Scientist: The target is a cold-shock DNA-binding domain protein from Anaerococcus.

Target sequence: MKMEGKVKFFDNKKGFGFIESESGDYFFHYSEIISDKVYKTIENGARVEFDVKDFGRGDTAFNVKKRS

Starting nanobody sequence: DVQLVESGGGLVQPGGSLRLSCAASGFTIGDYLTGWFRQAPGKEREFIGAIYGDGGLTFYAVSVKGRFTISRDNSKNTLYLQMNSLRPEDTAVYYCAAAEGDPRYWYDMDYWGQGTLVTVSS

Every structure and binding effect discussed here is computed, not measured.

What does Tyr105→Phe do in the binder's CDR3 loop?

Colleague: It is predicted to be tolerated, with no clear change, so the starting design remains the baseline. Without its hydroxyl, the ring still meets target Phe62 and adds target Thr60, while binder Tyr107 loses a hydrogen bond to target Arg57.

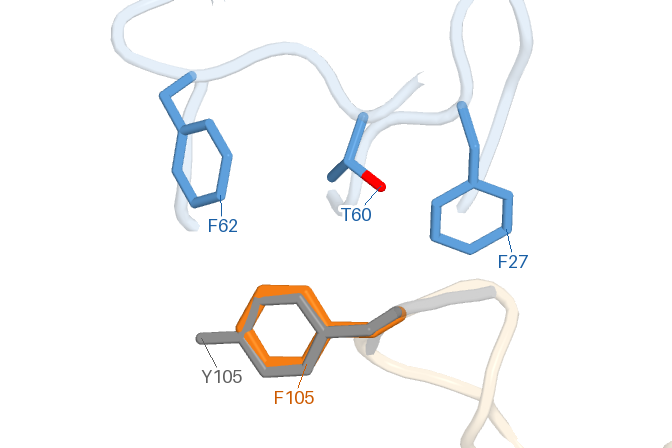
Tyr105→Phe near target Phe27, Thr60 and Phe62, with the old side chain gray, the new one orange and target residues blue. Throughout, dashed lines are the polar contacts of just the one model drawn; the discussion ignores those that don't recur across predictions.

Scientist: And Asp54→Glu/Pro103→Leu/Tyr105→Phe?

Colleague: This design is predicted to bind about equally well and is not kept. In CDR2, neither acid at 54 makes steady contact. In CDR3, Leu103 retains proline's contact with target Phe27 but not Phe16, and Phe105 stays against target Phe62. Binder Asp102 trades packing against target Lys14 for a hydrogen bond to His29.

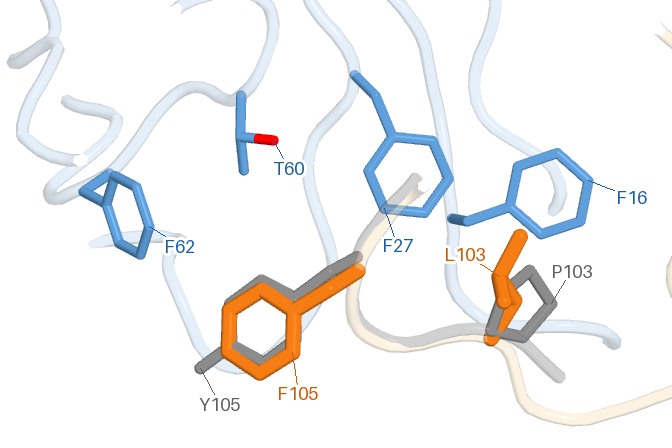
Pro103→Leu/Tyr105→Phe with target Phe16, Phe27, Thr60 and Phe62.

Scientist: What about Trp106→Leu in CDR3?

Colleague: The modelled interface improves greatly, making this the baseline. Leucine keeps tryptophan's contact with target Phe27 and adds target Asp59. Binder Tyr107 moves its hydrogen bond from target Arg57 to Asp59, while binder Tyr105 leaves target Phe62. A smaller hydrophobic side chain may let the loop settle more comfortably.

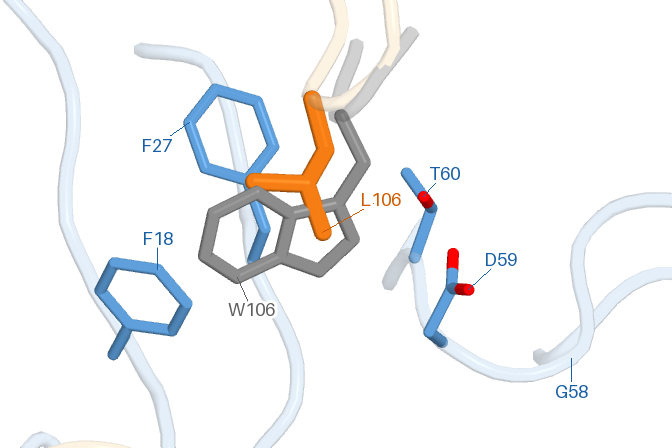
Trp106→Leu with target Phe18, Phe27, Asp59 and Thr60.

Scientist: How does Ala50→Tyr/Thr58→Tyr/Arg104→Ser fare?

Colleague: It is computed to be highly unfavorable. In CDR2, Tyr50 presses against target Phe18, which alanine only grazed, and position 58 keeps its backbone hydrogen bond to target Lys8. In CDR3, Ser104 still meets target His29 but lacks arginine's hydrogen bond to Ser31. The binder's framework also suffers: Phe47 leaves target Phe18, and Tyr60 loses its backbone pairing with target Asp25. The added bulk may displace that edge of the binder.

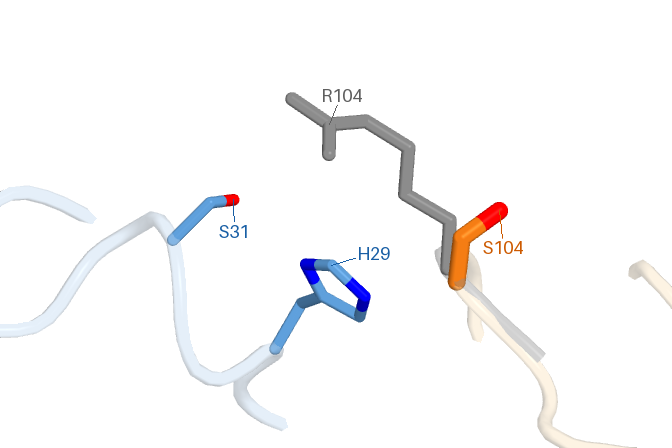
Arg104→Ser with target His29 and Ser31.

Scientist: What happens with Asp102→Gly/Pro103→Leu/Tyr107→Asp, all in CDR3?

Colleague: That is expected to be a stronger binder and becomes the baseline. Gly102 largely gives up aspartate's contact with target Lys14, and Leu103 holds target Phe27 but not Phe16. Asp107 exchanges tyrosine's contacts with target Arg57 and Asp59 for a salt bridge to Arg57, which binder Glu44 relinquishes. Binder Arg104 gains a salt bridge to target Glu32, and binder Tyr105 meets target Arg57 and Phe62. Better charge pairing may contribute, though no replacement can be credited alone.

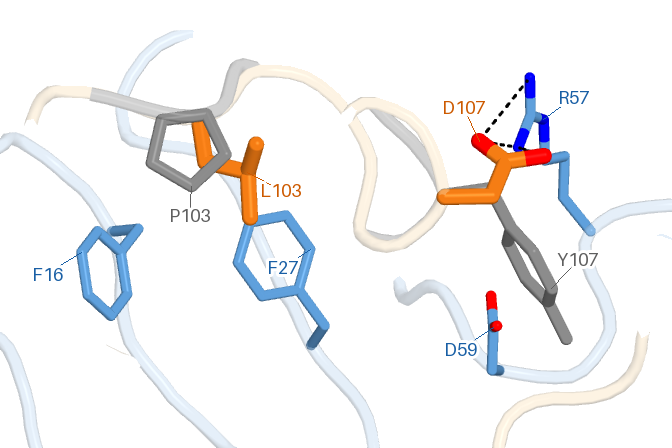
Pro103→Leu/Tyr107→Asp with target Phe16, Phe27, Arg57 and Asp59.

Scientist: And Leu57→Lys/Phe59→Gly/Asp107→Pro?

Colleague: The combination is predicted to be severely damaging. In CDR2, Lys57 preserves leucine's contact with target Phe9, but Gly59 removes a ring that lay across target Lys8, Phe9, Phe18 and Asp25. Pro107 cannot form the salt bridge to target Arg57, and binder Arg104 loses its bridge too. A new one between binder Lys65 and target Asp25 apparently does not compensate.

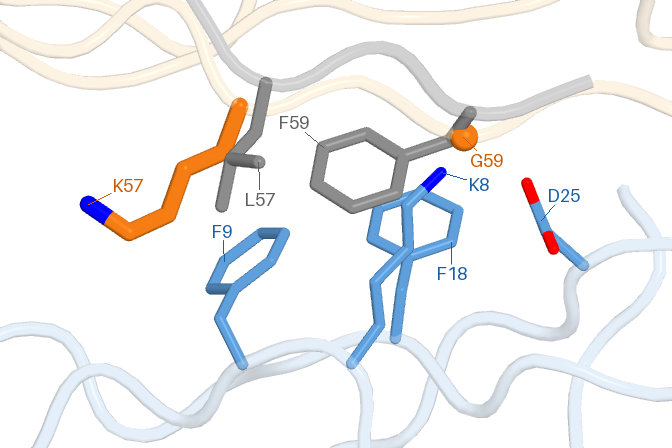
Leu57→Lys/Phe59→Gly with target Lys8, Phe9, Phe18 and Asp25.

Scientist: What does Ala50→Ser/Phe59→Trp/Arg104→Gln give?

Colleague: It is predicted to bind far worse. Ser50, like alanine, only brushes target Phe18, and Trp59 reaches the same residues as phenylalanine. Neutral Gln104 stays beside target His29 without the salt bridge to Glu32. That loss or tryptophan's bulk could outweigh the gains, which include a bridge from binder Asp108 to target Arg57.

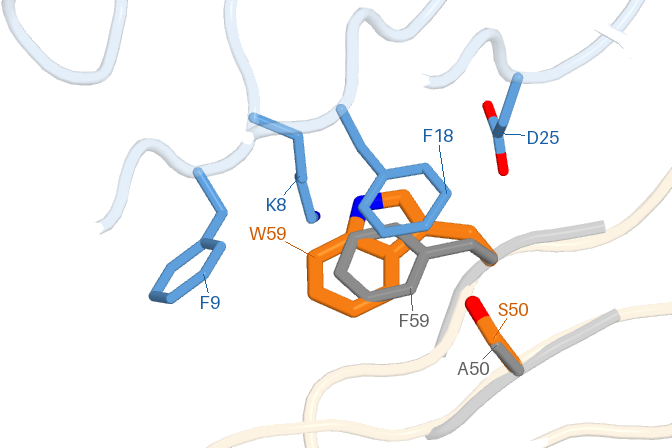
Ala50→Ser/Phe59→Trp with target Lys8, Phe9, Phe18 and Asp25.

Scientist: How about Phe59→Asn/Leu106→Asn/Asp107→Gln?

Colleague: This is expected to be a much weaker binder. It cannot be placed reliably on the target, so its contacts are unknown. Polar amides plausibly make poor substitutes for two hydrophobic side chains around target Phe18 and the charge that paired with target Arg57.

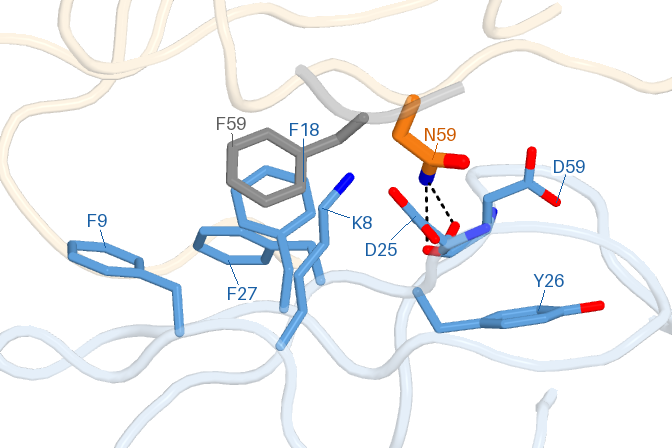
Phe59→Asn with target Lys8, Phe9, Phe18, Asp25 and Phe27.

Scientist: And Phe59→Tyr/Arg104→His/Tyr105→Ile?

Colleague: It is computed to be strongly unfavorable, and the binding arrangement is too uncertain to explain why. The replacements add a hydroxyl at 59, remove the arginine that paired with target Glu32, and take away the ring that met target Arg57 and Phe62. Any of these could matter.

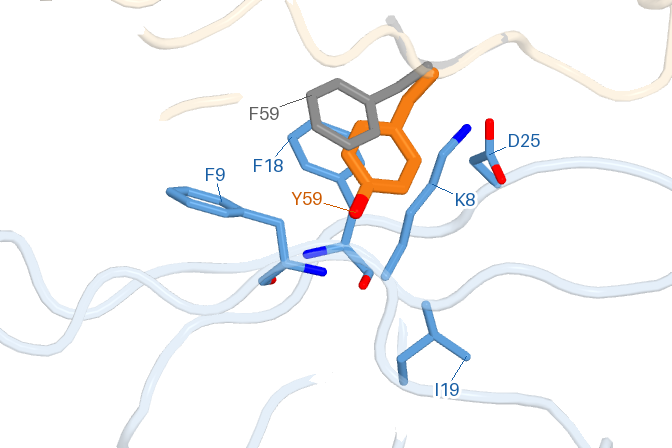
Phe59→Tyr laid onto the baseline's pose, with target Lys8, Phe9, Phe18 and Asp25.

Scientist: What comes of Tyr52→Arg/Gly101→Ile/Leu106→Met?

Colleague: The modelled interface deteriorates. In CDR2, Tyr52 lay against target Phe9, Asp11 and Phe16 and hydrogen-bonded to Asp11 and Lys14; arginine retains only Phe9. In CDR3, Ile101 loses glycine's faint contacts, and Met106 keeps target Phe18 and Phe27 but misses Asp59. Binder Glu100 also loses its backbone hydrogen bond to target Lys14.

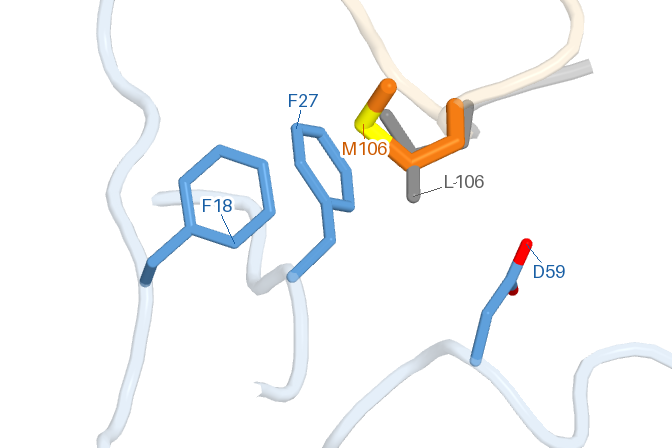
Leu106→Met with target Phe18, Phe27 and Asp59.

Scientist: What about Tyr52→Arg alone?

Colleague: By itself it is predicted to be damaging. Again only the contact with target Phe9 survives at this position. Tyrosine offers a flat ring to the target's aromatics and a hydroxyl to their polar neighbors, a combination that flexible, charged arginine seems unable to reproduce, even with target Asp11 nearby.

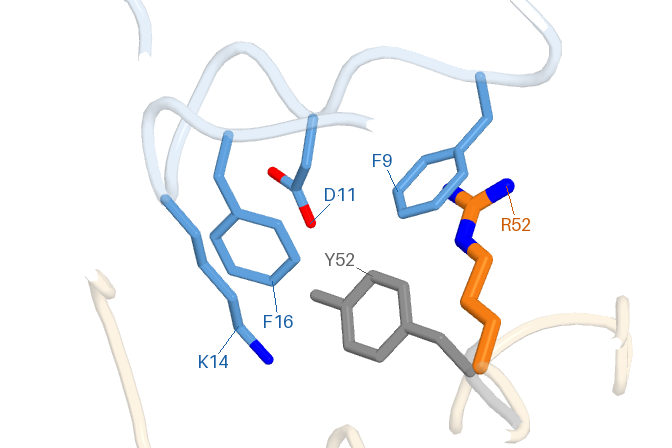
Tyr52→Arg with target Phe9, Asp11, Lys14 and Phe16.

Scientist: And Arg104→Tyr?

Colleague: That design is predicted to bind worse. Tyrosine still meets target His29, and it touches and hydrogen-bonds to target Glu32, but the salt bridge is gone. Binder Leu106 also leaves target Asp59. This suggests that positive charge at 104 is worth more than neutral contact.

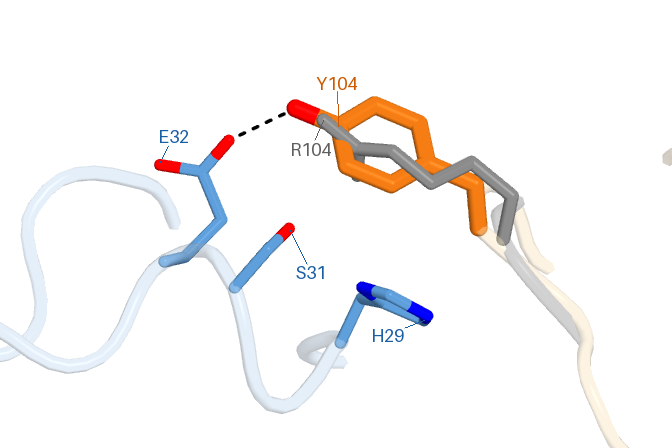
Arg104→Tyr with target His29, Ser31 and Glu32.

Scientist: How does Tyr32→Ala/Tyr105→Phe/Asp107→Ala compare?

Colleague: It is predicted to be advantageous and is carried forward as the baseline. Position 32, in CDR1, has no steady contact before or after. Phe105 keeps target Phe62 but leaves Arg57, Ala107 gives up the salt bridge to that arginine, and binder Leu106 loses target Phe18. These losses do not explain the gain, although they imply that the bridge is dispensable here.

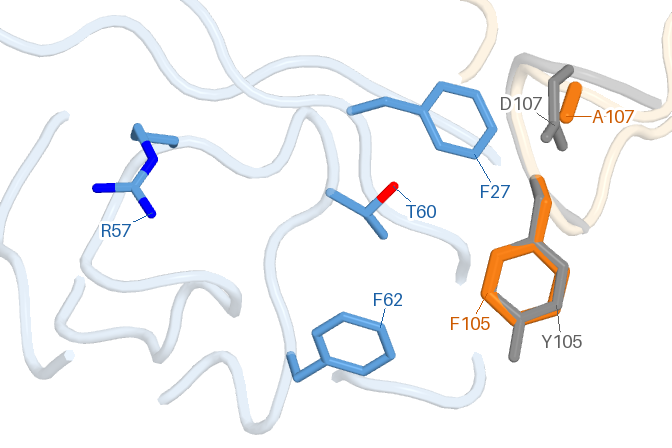
Tyr105→Phe/Asp107→Ala with target Phe27, Arg57, Thr60 and Phe62.

Scientist: What does Phe59→Val do?

Colleague: It is predicted to be tolerated, with too little difference to change the baseline. Valine holds target Phe18 and Asp25 while losing Lys8 and Phe9. Meanwhile, binder Leu57, Leu103 and Leu106 gain target Lys8, Phe16 and Phe18, respectively. A smaller hydrophobic residue appears sufficient, perhaps because these leucines compensate.

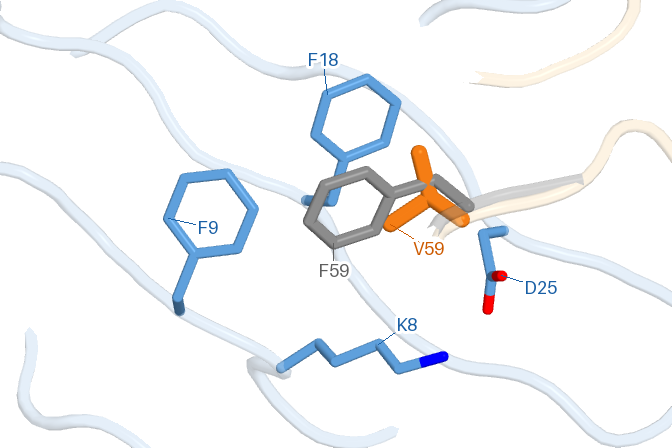
Phe59→Val with target Lys8, Phe9, Phe18 and Asp25.

Scientist: And Tyr52→Leu/Leu57→Trp/Gly101→Pro?

Colleague: Together they are computed to be unfavorable. Leu52 touches target Phe9, Lys14 and Phe16 but cannot make tyrosine's hydrogen bonds. Trp57 adds target Lys8 to Phe9, and Pro101 rests more fully against target Lys14, whose backbone now bonds to binder Gly102. Binder Lys65 and Glu100 each lose a hydrogen bond. The extra packing may not repay the lost polar interactions.

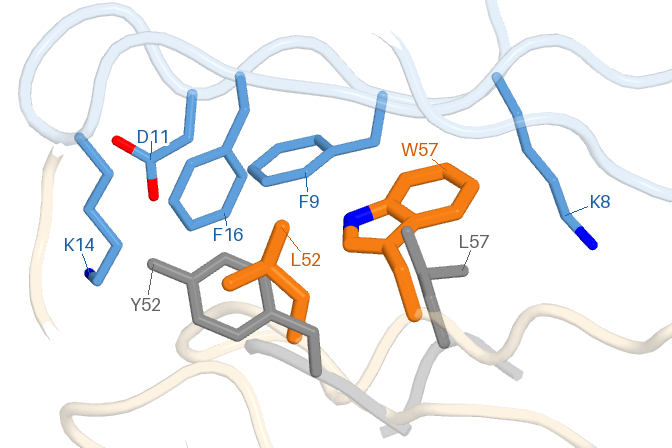
Tyr52→Leu/Leu57→Trp with target Lys8, Phe9, Asp11, Lys14 and Phe16.

Scientist: What happens with Leu106→Trp, restoring the original residue?

Colleague: The result is expected to be a weaker binder, so leucine stays. Tryptophan keeps target Phe27 and Asp59 and even adds Phe18, but binder Phe105 leaves target Phe62, and binder Lys65 loses its hydrogen bond to the backbone of target Glu22. Since both residues reach Asp59 here, leucine's advantage probably lies in overall fit rather than that contact.

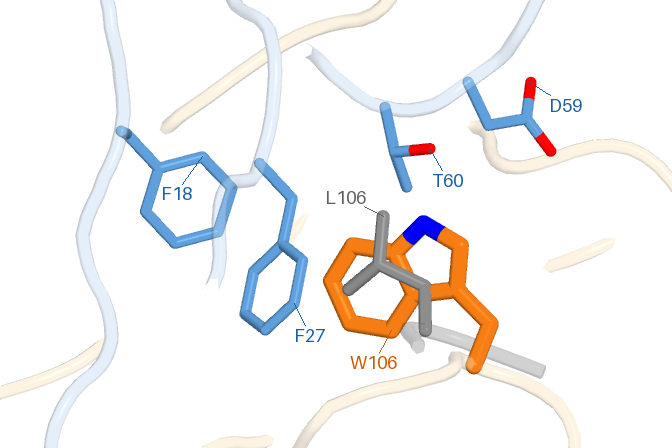
Leu106→Trp with target Phe18, Phe27, Asp59 and Thr60.

Scientist: How about Glu100→Trp/Gly102→Asp/Leu103→Ile in CDR3?

Colleague: With these, the modelled interface deteriorates. Trp100 preserves the backbone hydrogen bond to target Lys14, Ile103 stays on target Phe27, and Asp102 swaps glycine's glancing contact with Lys14 for a hydrogen bond to target His29. However, binder Asp31 and Tyr52 both lose hydrogen bonds to target Lys14, which may account for the decline.

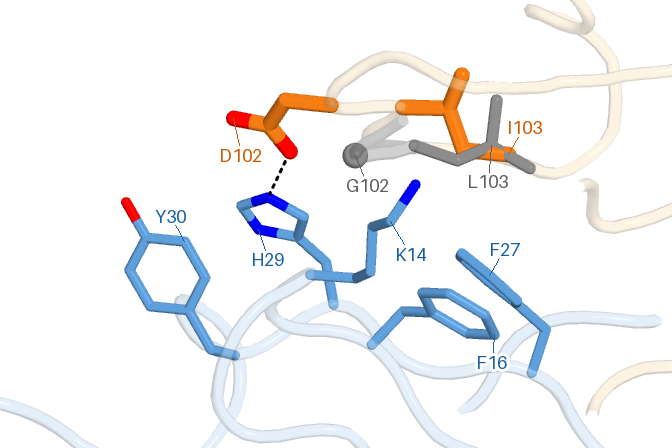
Gly102→Asp/Leu103→Ile with target Lys14, Phe16, Phe27 and His29.

Scientist: Which design is best overall?

Colleague: The one carrying Tyr32→Ala/Asp102→Gly/Pro103→Leu/Tyr105→Phe/Trp106→Leu/Tyr107→Ala. It is predicted to bind far better than the start, with a confidently modelled interface.

Its sequence is: DVQLVESGGGLVQPGGSLRLSCAASGFTIGDALTGWFRQAPGKEREFIGAIYGDGGLTFYAVSVKGRFTISRDNSKNTLYLQMNSLRPEDTAVYYCAAAEGGLRFLADMDYWGQGTLVTVSS

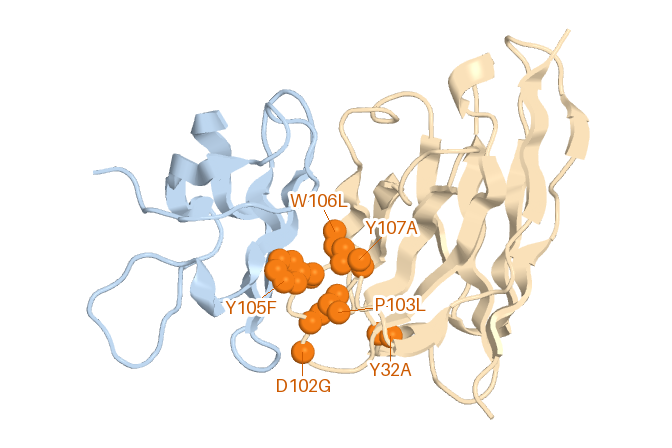
The final complex, with the target pale blue, the binder pale orange and side chains that differ from the start as orange spheres.

Scientist: So what does this target want from a binder?

Colleague: The predictions favor hydrophobic cover for target Phe9, Phe16, Phe18, Phe27 and Phe62, with polar partners around the edge. The clearest binder preferences are tyrosine at 52 for packing and hydrogen bonds, arginine at 104 opposite target Glu32, and a moderately sized leucine at 106 against target Phe27. Binder position 59 accepts phenylalanine or valine.

Binder Leu33, Phe47, Leu57, Leu103 and Phe105 complete the cover, while the backbones of binder Thr58 and Tyr60 hydrogen-bond to target Lys8 and Asp25. Small residues at binder positions 32, 102 and 107 are favored only as parts of combinations.

The predictions argue against arginine at 52, tyrosine at 104 and tryptophan at 106. Glycine, asparagine, tryptophan and tyrosine at 59 also warrant caution, though each comes with other replacements. Adding bulk simply to touch more of the target is not favored; fit and well-placed polar groups appear to matter more.